# Binder design against the ribosome association toxin PasT

The target was PasT (RatA), the ribosome association toxin of the RatAB toxin-antitoxin module from Carboxydocella. The sequence used may represent one domain of the protein.

Target sequence: MPKIRVSKWVAAPKAVVFPLAAAMEDYPKFMRNVKEVRIINREHNYAISAWKTEVDGRMICWLEEDRFYPEQGQIDYKLISGDLKKFEGSWVIEDKDGGSLVSLTVDFELGVPALAPLLNPILSKKTKENCLAMLEGIAGYVNRL

The starting design was a 74-residue minibinder: NLEKYKRDLRLFRRILRLLKKALAEYQRRLAKAEGEGKEKKAKELKLDVKITKFTIGIIKDEIAEAKEKIRAAQ

Modelled complex:
């Protein structure tokens, strides 16, 4: 089962960066591959949202649940249903060197299970690239503030 | 790194061939499930078809990229 971890330092404190990571409905404004995030239900530290993203010109859509742990700087996300079999993990935002270290982990099952040994290296690279683009989007947005 | 790009192309072509076989099998099973009125099974198979078609698209793009890298390295 593939597991991806990416990190990027962002030139803003956790108090600025965590709300940006948590405001998922705004991701299309600064993340190229995120086309739409619509909040279906939001409760205290919990949300259900509908996502539309683009990978290599191809639309992928899913429903996602998120749990927010502001004191820990953590967001846990999990696919409920959609165009993927499994897509889940965590955002972790930590104060570091006068800014924030933003880490994103992804556990996923993509592609065709019977071909997983052949596909996983390829799909993991694509997924890692997409995750890094999201972190770059946050960093770029912060730099414009 | 011409030899790496050639190995990648051979691998991607093999993967594409296997994905096309998997797609055909999922499509056969979907038609059977629909003909038998098995709604939940058909829904699962529709997702399998969609994911397989998506993956085929990704691999076709990888093939095109490998061909370009081979051309550029010659």
């Amino acid at each position: 089962m593939p597991k991806i971890r990416v990190s990027k330092w962002v030139a803003a404190p956790k108090a600025v960066v965590f709300p940006l990571a948590a405001a998922m409905e705004d991701y299309p404004k600064f993340m190229r591959n995120v086309k739409e995030v619509r909040i279906i239900n939001r409760e205290h530290n919990y949300a259900i949202s509908a996502w539309k993203t683009e990978v290599d010109g191809r639309m992928i859509c899913w429903l996602e649940e998120d749990r927010f742990y502001p004191e820990q700087g953590q967001i846990d996300y999990k696919l409920i249903s959609g165009d993927l079999k499994k897509f889940e993990g965590s955002w972790v935002i930590e104060d570091k060197d006068g800014g924030s270290l933003v880490s994103l982990t992804v556990d996923f099952e993509l592609g065709v299970p019977a071909l997983a040994p052949l596909l996983n290296p390829i799909l993991s690279k694509k997924t890692k690239e997409n995750c890094l683009a999201m972190l770059e989007g946050i960093a770029g947005y912060v730099n414009r503030l | 790194n011409l030899e790496k790009y050639k190995r990648d192309l051979r691998l991607f072509r093999r993967i594409l061939r296997l994905l096309k076989k998997a797609l055909a099998e999922y499509q056969r099973r979907l038609a059977k499930a629909e003909g038998e009125g098995k709604e939940k099974k058909a829904k699962e198979l529709k997702l399998d078809v969609k994911i397989t078609k998506f993956t085929i698209g990704i691999i076709k793009d990888e093939i095109a990229e490998a061909k370009e890298k081979i051309r550029a390295a010659q």

The site combined a largely hydrophobic helical stretch of the target (Leu115, Leu118, Leu119, Ile122, Leu123 and Lys126) with the loop from Leu110 to Val112. Beside these lay strand and loop residues, including Val55, Asp56, Arg58, Ile60 and Gly82 through Lys85. The binder faced this surface with helices 1 and 2.

All structures and binding outcomes described here were computed, and none was measured. Each variant was made from, and compared with, the best design up to that point, called the reference. Mutations were always in the binder.

## 1. Positions 19, 48, 54 and 61

Changing Leu19 to Ile, Asp48 to Glu, Phe54 to Asn and Asp61 to Glu was predicted to diminish binding. Ile19 in helix 1 still lay against target Leu115 and Leu119, and Glu48 in helix 2 kept the salt bridge to target Lys85.

The other helix 2 mutations altered more. Phe54 had covered target Val55, Arg58 and Ile60, whereas the small, polar Asn only grazed the latter two. Glu61 touched target Asp56 but lacked the salt bridge to target Arg58. Either loss could have mattered, and the starting design remained the reference.

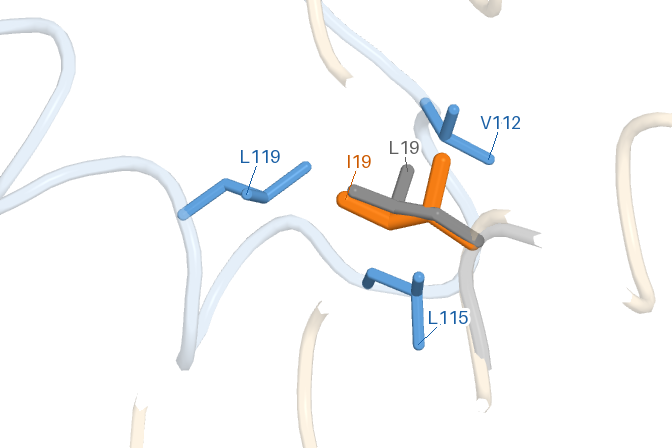
Leu19 to Ile beside target Val112, Leu115 and Leu119, with the old side chain in gray, the new one in orange and target residues in blue. Throughout, dashed lines are the polar contacts of just the one model drawn; the discussion ignores those that don't recur across predictions.

## 2. Position 62

Glu62 to Lys, in helix 2, was predicted to be damaging. The glutamate had formed a salt bridge with target Lys126. Lysine gave this up and sat near target Lys125, while binder Ile59 lost contact with target Ile122. Placing a positive charge beside the target's lysines was the likely problem, and the mutation was dropped.

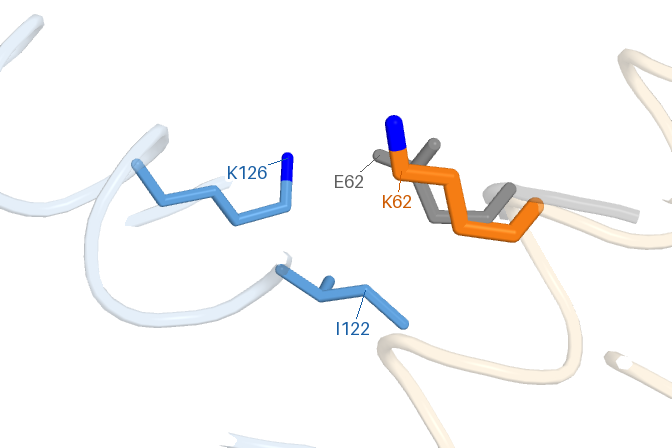
Glu62 to Lys with target Ile122 and Lys126.

## 3. Position 12

Mutating Phe12 to Trp in helix 1 diminished predicted binding. Both rings rested on target Ile122, but with tryptophan present, binder Ile59 no longer did. The larger ring may have disturbed the local fit without reaching a new partner. The reference stayed as it was.

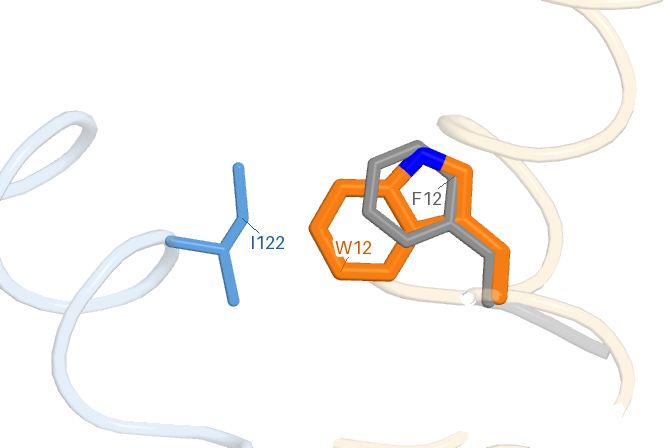
Phe12 to Trp with target Ile122.

## 4. Positions 5, 12, 14 and 55

Together, Tyr5 to Phe, Phe12 to Tyr, Arg14 to Phe and Thr55 to Leu were predicted to boost binding. In helix 1, position 5 had no lasting target contact in either form, and Tyr12 stayed on target Ile122. Phe14 settled against target Leu118, which the arginine had only brushed.

In helix 2, Thr55 had touched target Leu119, while the longer, nonpolar leucine reached target Leu110, Val112 and Leu123. Binder Ile58 also gained target Lys126, although Ile59 left target Ile122. Better hydrophobic coverage was a plausible cause, but this variant could not single out a mutation. All four were carried into the new reference.

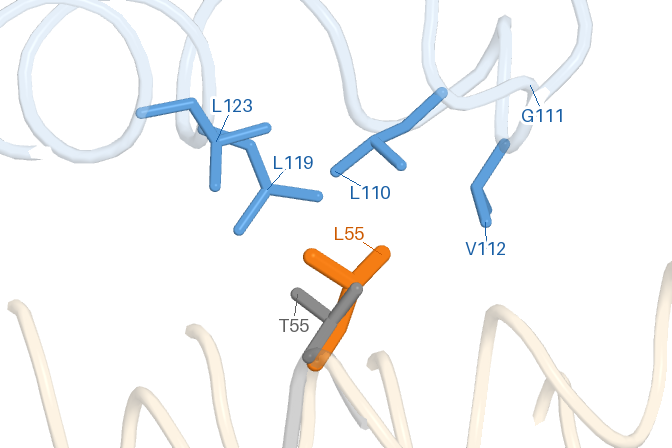
Thr55 to Leu with target Leu110, Gly111, Val112, Leu119 and Leu123.

## 5. Position 18

Leu18 to Gly, in helix 1, was predicted to be advantageous. The leucine had leaned on target Leu115, which glycine hardly reached, and neighboring binder Leu19 exchanged target Leu119 for Val112. Glycine usually destabilizes helices and offers little surface, so the gain had no obvious explanation. Removing bulk may have let the helix sit differently. This variant became the reference.

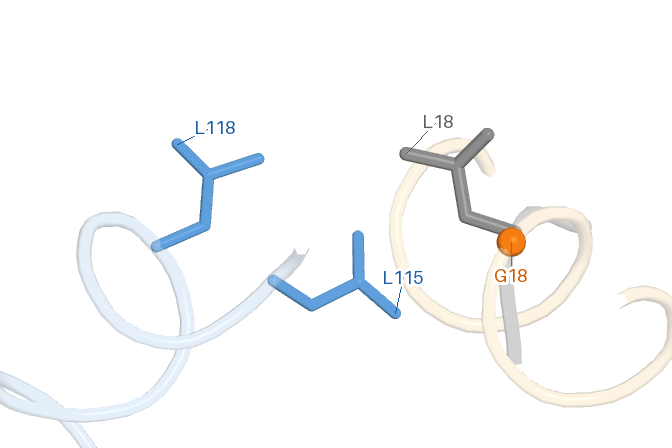
Leu18 to Gly with target Leu115 and Leu118.

## 6. Positions 14, 19, 51 and 58

The combination of Phe14 to Leu, Leu19 to Pro, Ile51 to Val and Ile58 to Asn was predicted to be severely damaging. No reliable bound arrangement emerged, so the new contacts were unknown.

In the reference, Phe14 had met target Leu118, and Leu19 target Val112 and Leu115. On helix 2, Ile51 had lain against target Leu84, Lys85 and Leu110, and Ile58 against target Asp56 and Lys126. Proline lacks the amide hydrogen needed within a helix, making it one suspect among several. None of the mutations was kept.

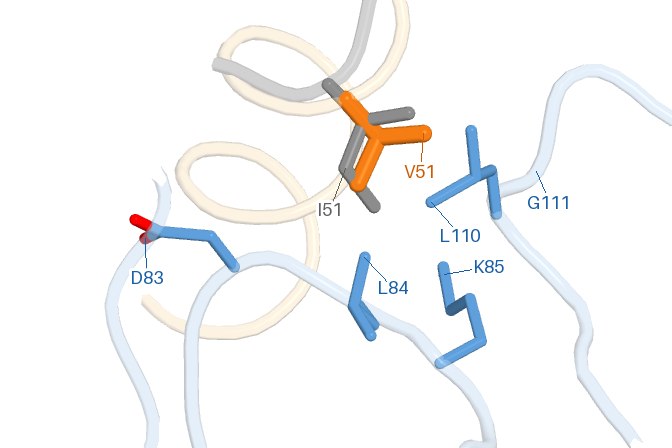
Ile51 to Val, with the variant laid onto the earlier design's pose, beside target Asp83, Leu84, Lys85, Leu110 and Gly111.

## 7. Positions 26, 51, 55 and 58

With Tyr26 to Phe, Ile51 to Arg, Leu55 to Phe and Ile58 to Glu, predicted binding diminished sharply. The model could not place this variant with confidence. Tyr26 in helix 1 had skimmed target Val112 and Pro113, and Leu55 had rested on target Leu123. The mutations put a positive charge where Ile51 had met target Lys85, and a negative one where Ile58 had met target Asp56. Repulsion or crowding by the new ring at 55 might have contributed. The variant was set aside.

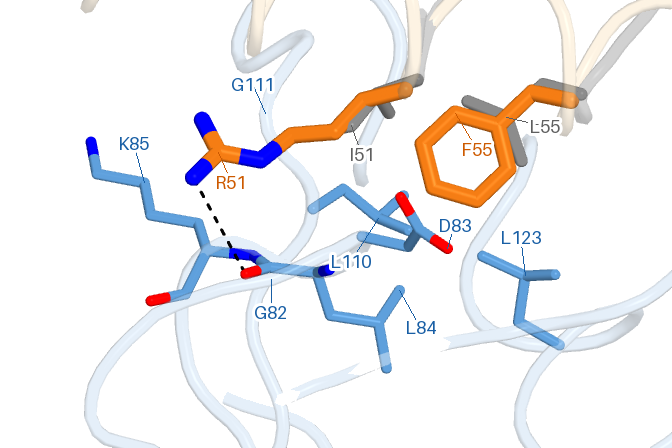
Ile51 to Arg and Leu55 to Phe with target Gly82 through Lys85, Leu110, Gly111 and Leu123.

## 8. Position 43

Lys43 to Ala was predicted to be tolerated, leaving binding about the same. Neither side chain made a persistent target contact from this part of helix 2, which probably explained the indifference. The reference kept its lysine.

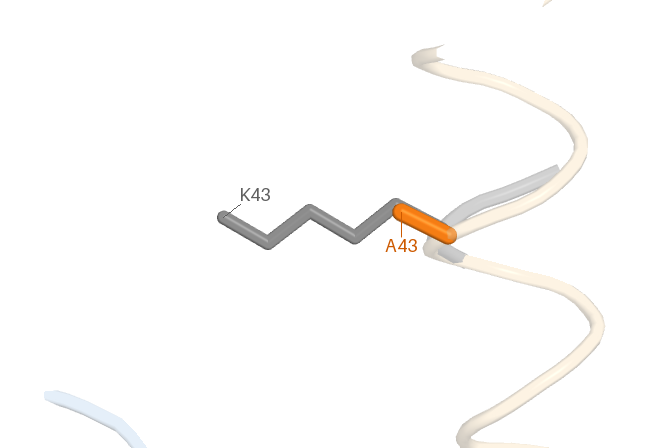
Lys43 to Ala, with no target residue near enough to draw.

## 9. Position 14

Replacing Phe14 with His made little difference to predicted binding. The smaller, more polar ring had only marginal contact with target Leu118, suggesting that close packing from this helix 1 position was dispensable. Phe14 was retained.

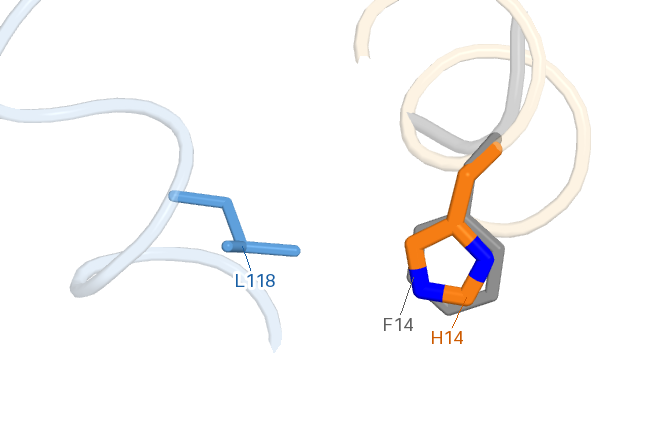
Phe14 to His with target Leu118.

## 10. Position 26

Tyr26 to Met was predicted to diminish binding greatly. The tyrosine had made only light contact with target Val112 and Pro113, and methionine made none that persisted. So small a contact loss did not explain the result, although the ring may have helped position helix 1 against the target loop. Tyr26 stayed.

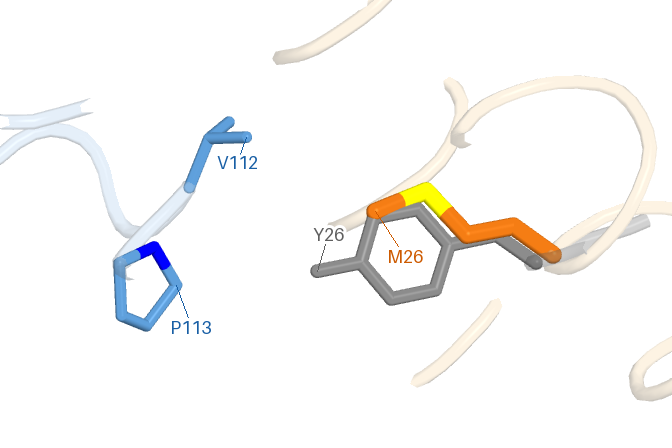
Tyr26 to Met with target Val112 and Pro113.

## 11. Position 55

Leu55 to Val was predicted to be highly damaging. Valine touched target Leu119, as the original threonine had, instead of target Leu123. Binder Ile59 regained target Ile122, while Ile58 lost target Asp56. Valine and threonine are both short and branched near the backbone, so leucine's reach and shape seemed to matter beyond hydrophobicity alone. Leucine remained in the reference.

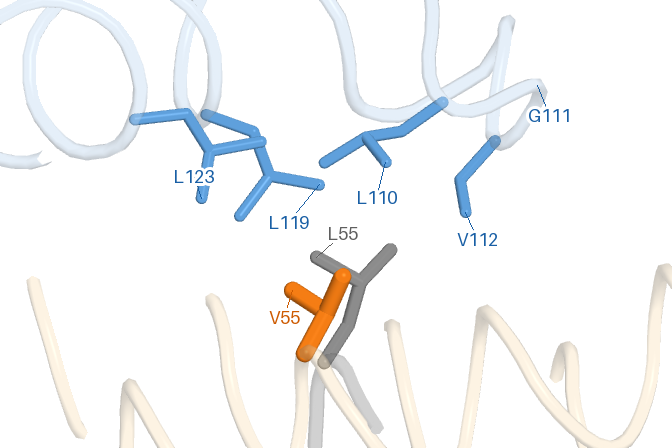
Leu55 to Val with target Leu110, Gly111, Val112, Leu119 and Leu123.

## 12. Positions 41, 47, 50 and 51

Four helix 2 mutations, Lys41 to Glu, Leu47 to Gln, Lys50 to Arg and Ile51 to Gln, were predicted to be tolerated as a group. Position 41 stayed clear of the target, and Gln47 exchanged packing on target Asp83 for faint contact with target Ser81 and Gly82. Arg50 preserved the salt bridge to target Asp83 and hydrogen-bonded to the backbone of target Cys61. Gln51 left target Leu110 but formed hydrogen bonds to the backbone of target Gly82 and Leu84.

Elsewhere, binder Tyr26 bonded to the backbone of target Gly111, and Phe54 gained target Asp83 and Leu84. Binder Asp48 lost its salt bridge to target Lys85. The gains apparently offset the losses, and the reference was unchanged.

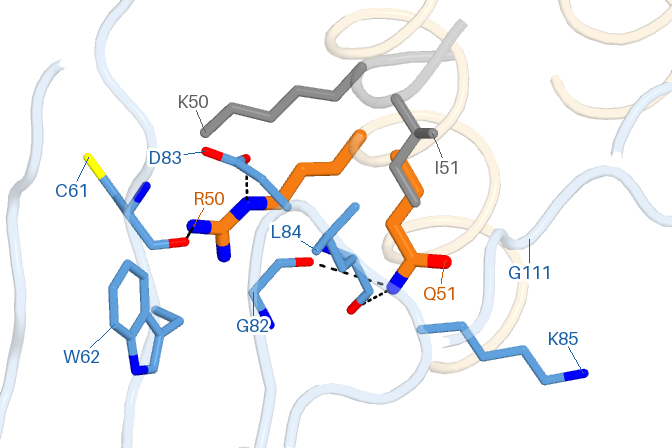
Ile51 to Gln and Lys50 to Arg with target Cys61, Trp62, Gly82 through Lys85 and Gly111.

## 13. Positions 12, 15, 51 and 62

Tyr12 to Leu, Ile15 to Leu, Ile51 to Val and Glu62 to Arg were together predicted to diminish binding substantially. Leu12 nearly lost contact with target Ile122, though Leu15 added target Leu115 to its partners Leu118 and Leu119. Val51 kept target Leu110 but no longer reached target Leu84 or Lys85.

Arg62 gained a salt bridge to target Asp56 but faced the like charge of target Lys126, formerly the glutamate's partner. That echoed variant 2, though the thinner packing at 12 and 51 could also have contributed. Nothing was carried forward.

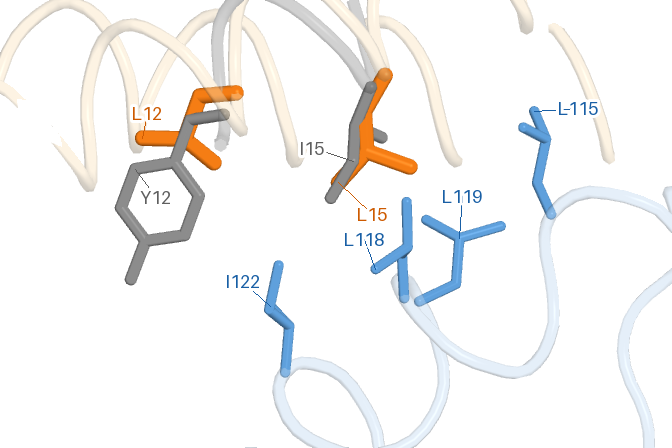
Ile15 to Leu and Tyr12 to Leu with target Leu115, Leu118, Leu119 and Ile122.

## 14. Positions 11, 12, 54 and 62

Combining Leu11 to Ala, Tyr12 to His, Phe54 to Met and Glu62 to Arg was predicted to be strongly damaging. In helix 1, Ala11 lost target Leu118, while His12 still met target Ile122. Met54 lay on target Ile60 rather than Val55 and Arg58, and Arg62 again sat near target Lys126. Reduced packing and charge repulsion were both plausible causes, and the reference stood.

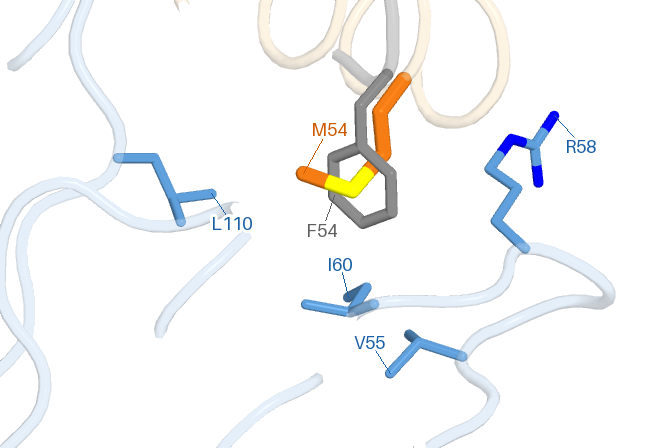
Phe54 to Met with target Val55, Arg58, Ile60 and Leu110.

## 15. Positions 11, 14, 25 and 62

Predicted binding stayed about level with Leu11 to Tyr, Phe14 to Arg, Glu25 to Arg and Glu62 to Leu. Tyr11 traded packing on target Leu118 for a hydrogen bond to its backbone and contact with target Ile122. Arg14 lay along target Leu118, and position 25 had no regular target partner.

Leu62 kept target Ile122 but gave up the salt bridge to target Lys126, along with an unfavorable proximity to target Asp56. The bridge therefore seemed dispensable in this combination, perhaps because leucine brought no opposing charge or because Tyr11 compensated. The variant was not adopted.

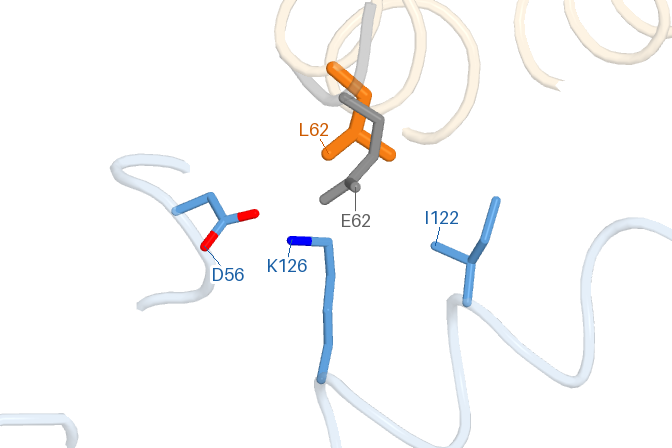
Glu62 to Leu with target Asp56, Ile122 and Lys126.

## 16. Position 19

Leu19 to Thr was predicted to diminish binding steeply. Leucine had packed against target Val112 and Leu115, whereas threonine only brushed target Leu115 and Leu119. New contacts from helix 2, including a salt bridge from binder Glu62 to target Lys125, did not make up the difference. A short, polar side chain probably covered this hydrophobic patch poorly, and Leu19 was kept.

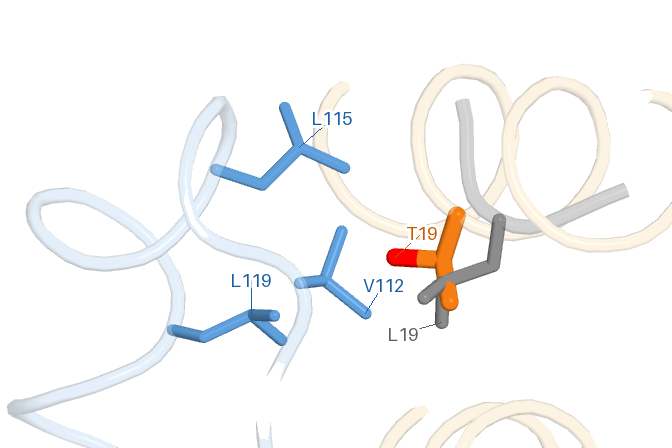
Leu19 to Thr with target Val112, Leu115 and Leu119.

## 17. Positions 47, 50, 51 and 58

Leu47 to Ile, Lys50 to Arg, Ile51 to Ala and Ile58 to Leu were jointly predicted to be damaging. Ile47 left target Asp83 and only grazed target Lys85. Arg50 held the salt bridge to target Asp83 and bonded to the backbone of target Cys61 and Gly82. Ala51 lost target Leu110, and Leu58 exchanged target Asp56 for Leu123 while keeping Lys126.

Arg50 had also appeared in the tolerated variant 12, which made the other mutations likelier causes. Alanine, for example, offered neither isoleucine's bulk nor glutamine's hydrogen bonds. The reference was retained.

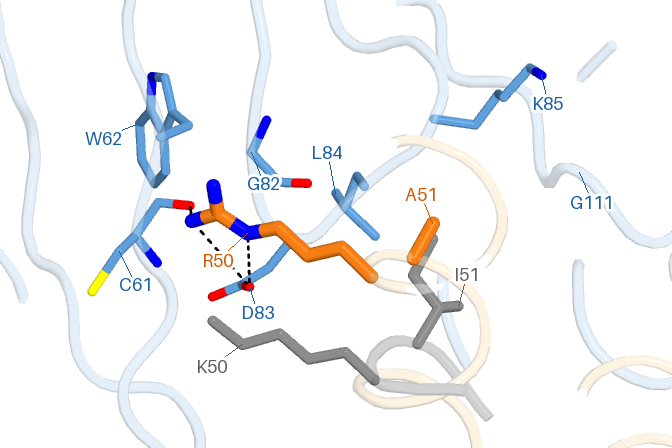
Ile51 to Ala and Lys50 to Arg with target Cys61, Trp62, Gly82 through Lys85 and Gly111.

## The final design and what the target favored

The best design was variant 5, carrying Tyr5 to Phe, Phe12 to Tyr, Arg14 to Phe, Leu18 to Gly and Thr55 to Leu. It was predicted to bind far better than the starting design, with a confidently modelled interface.

Final sequence: NLEKFKRDLRLYRFILRGLKKALAEYQRRLAKAEGEGKEKKAKELKLDVKITKFLIGIIKDEIAEAKEKIRAAQ

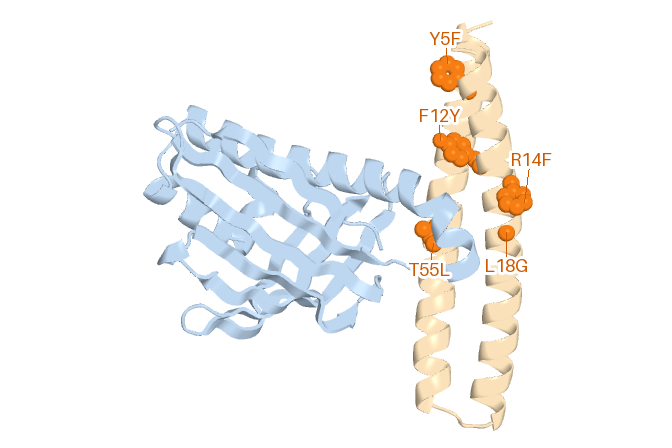
The final complex, with the target in pale blue, the binder in pale orange and side chains that differ from the start as orange spheres.

The predictions favored a hydrophobic center, with binder Leu19 against target Val112 and Leu115, and binder Leu55 reaching target Leu123. Single mutations to shorter, branched residues at either position were very costly. They also favored Tyr over Met at 26, Gly over Leu at 18, and a Phe or Tyr ring at 12 over target Ile122, where Trp fared worse. Binder Ile15 and Ile59 completed the coverage of target Leu118 and Leu119, though neither was tested alone.

Around this center, the favored design placed Phe54 on target Val55 and Arg58, and paired binder Asp48, Lys50 and Asp61 with target Lys85, Asp83 and Arg58, respectively. Evidence from combined mutations pointed to Ile or a hydrogen-bonding Gln at 51, and to Glu or possibly Leu at 62. Positions 14 and 43 allowed more freedom. The predictions argued against a positive charge at 62 near the target's lysines and, less directly, against small residues at 51, loss of the ring at 54 and proline within helix 1.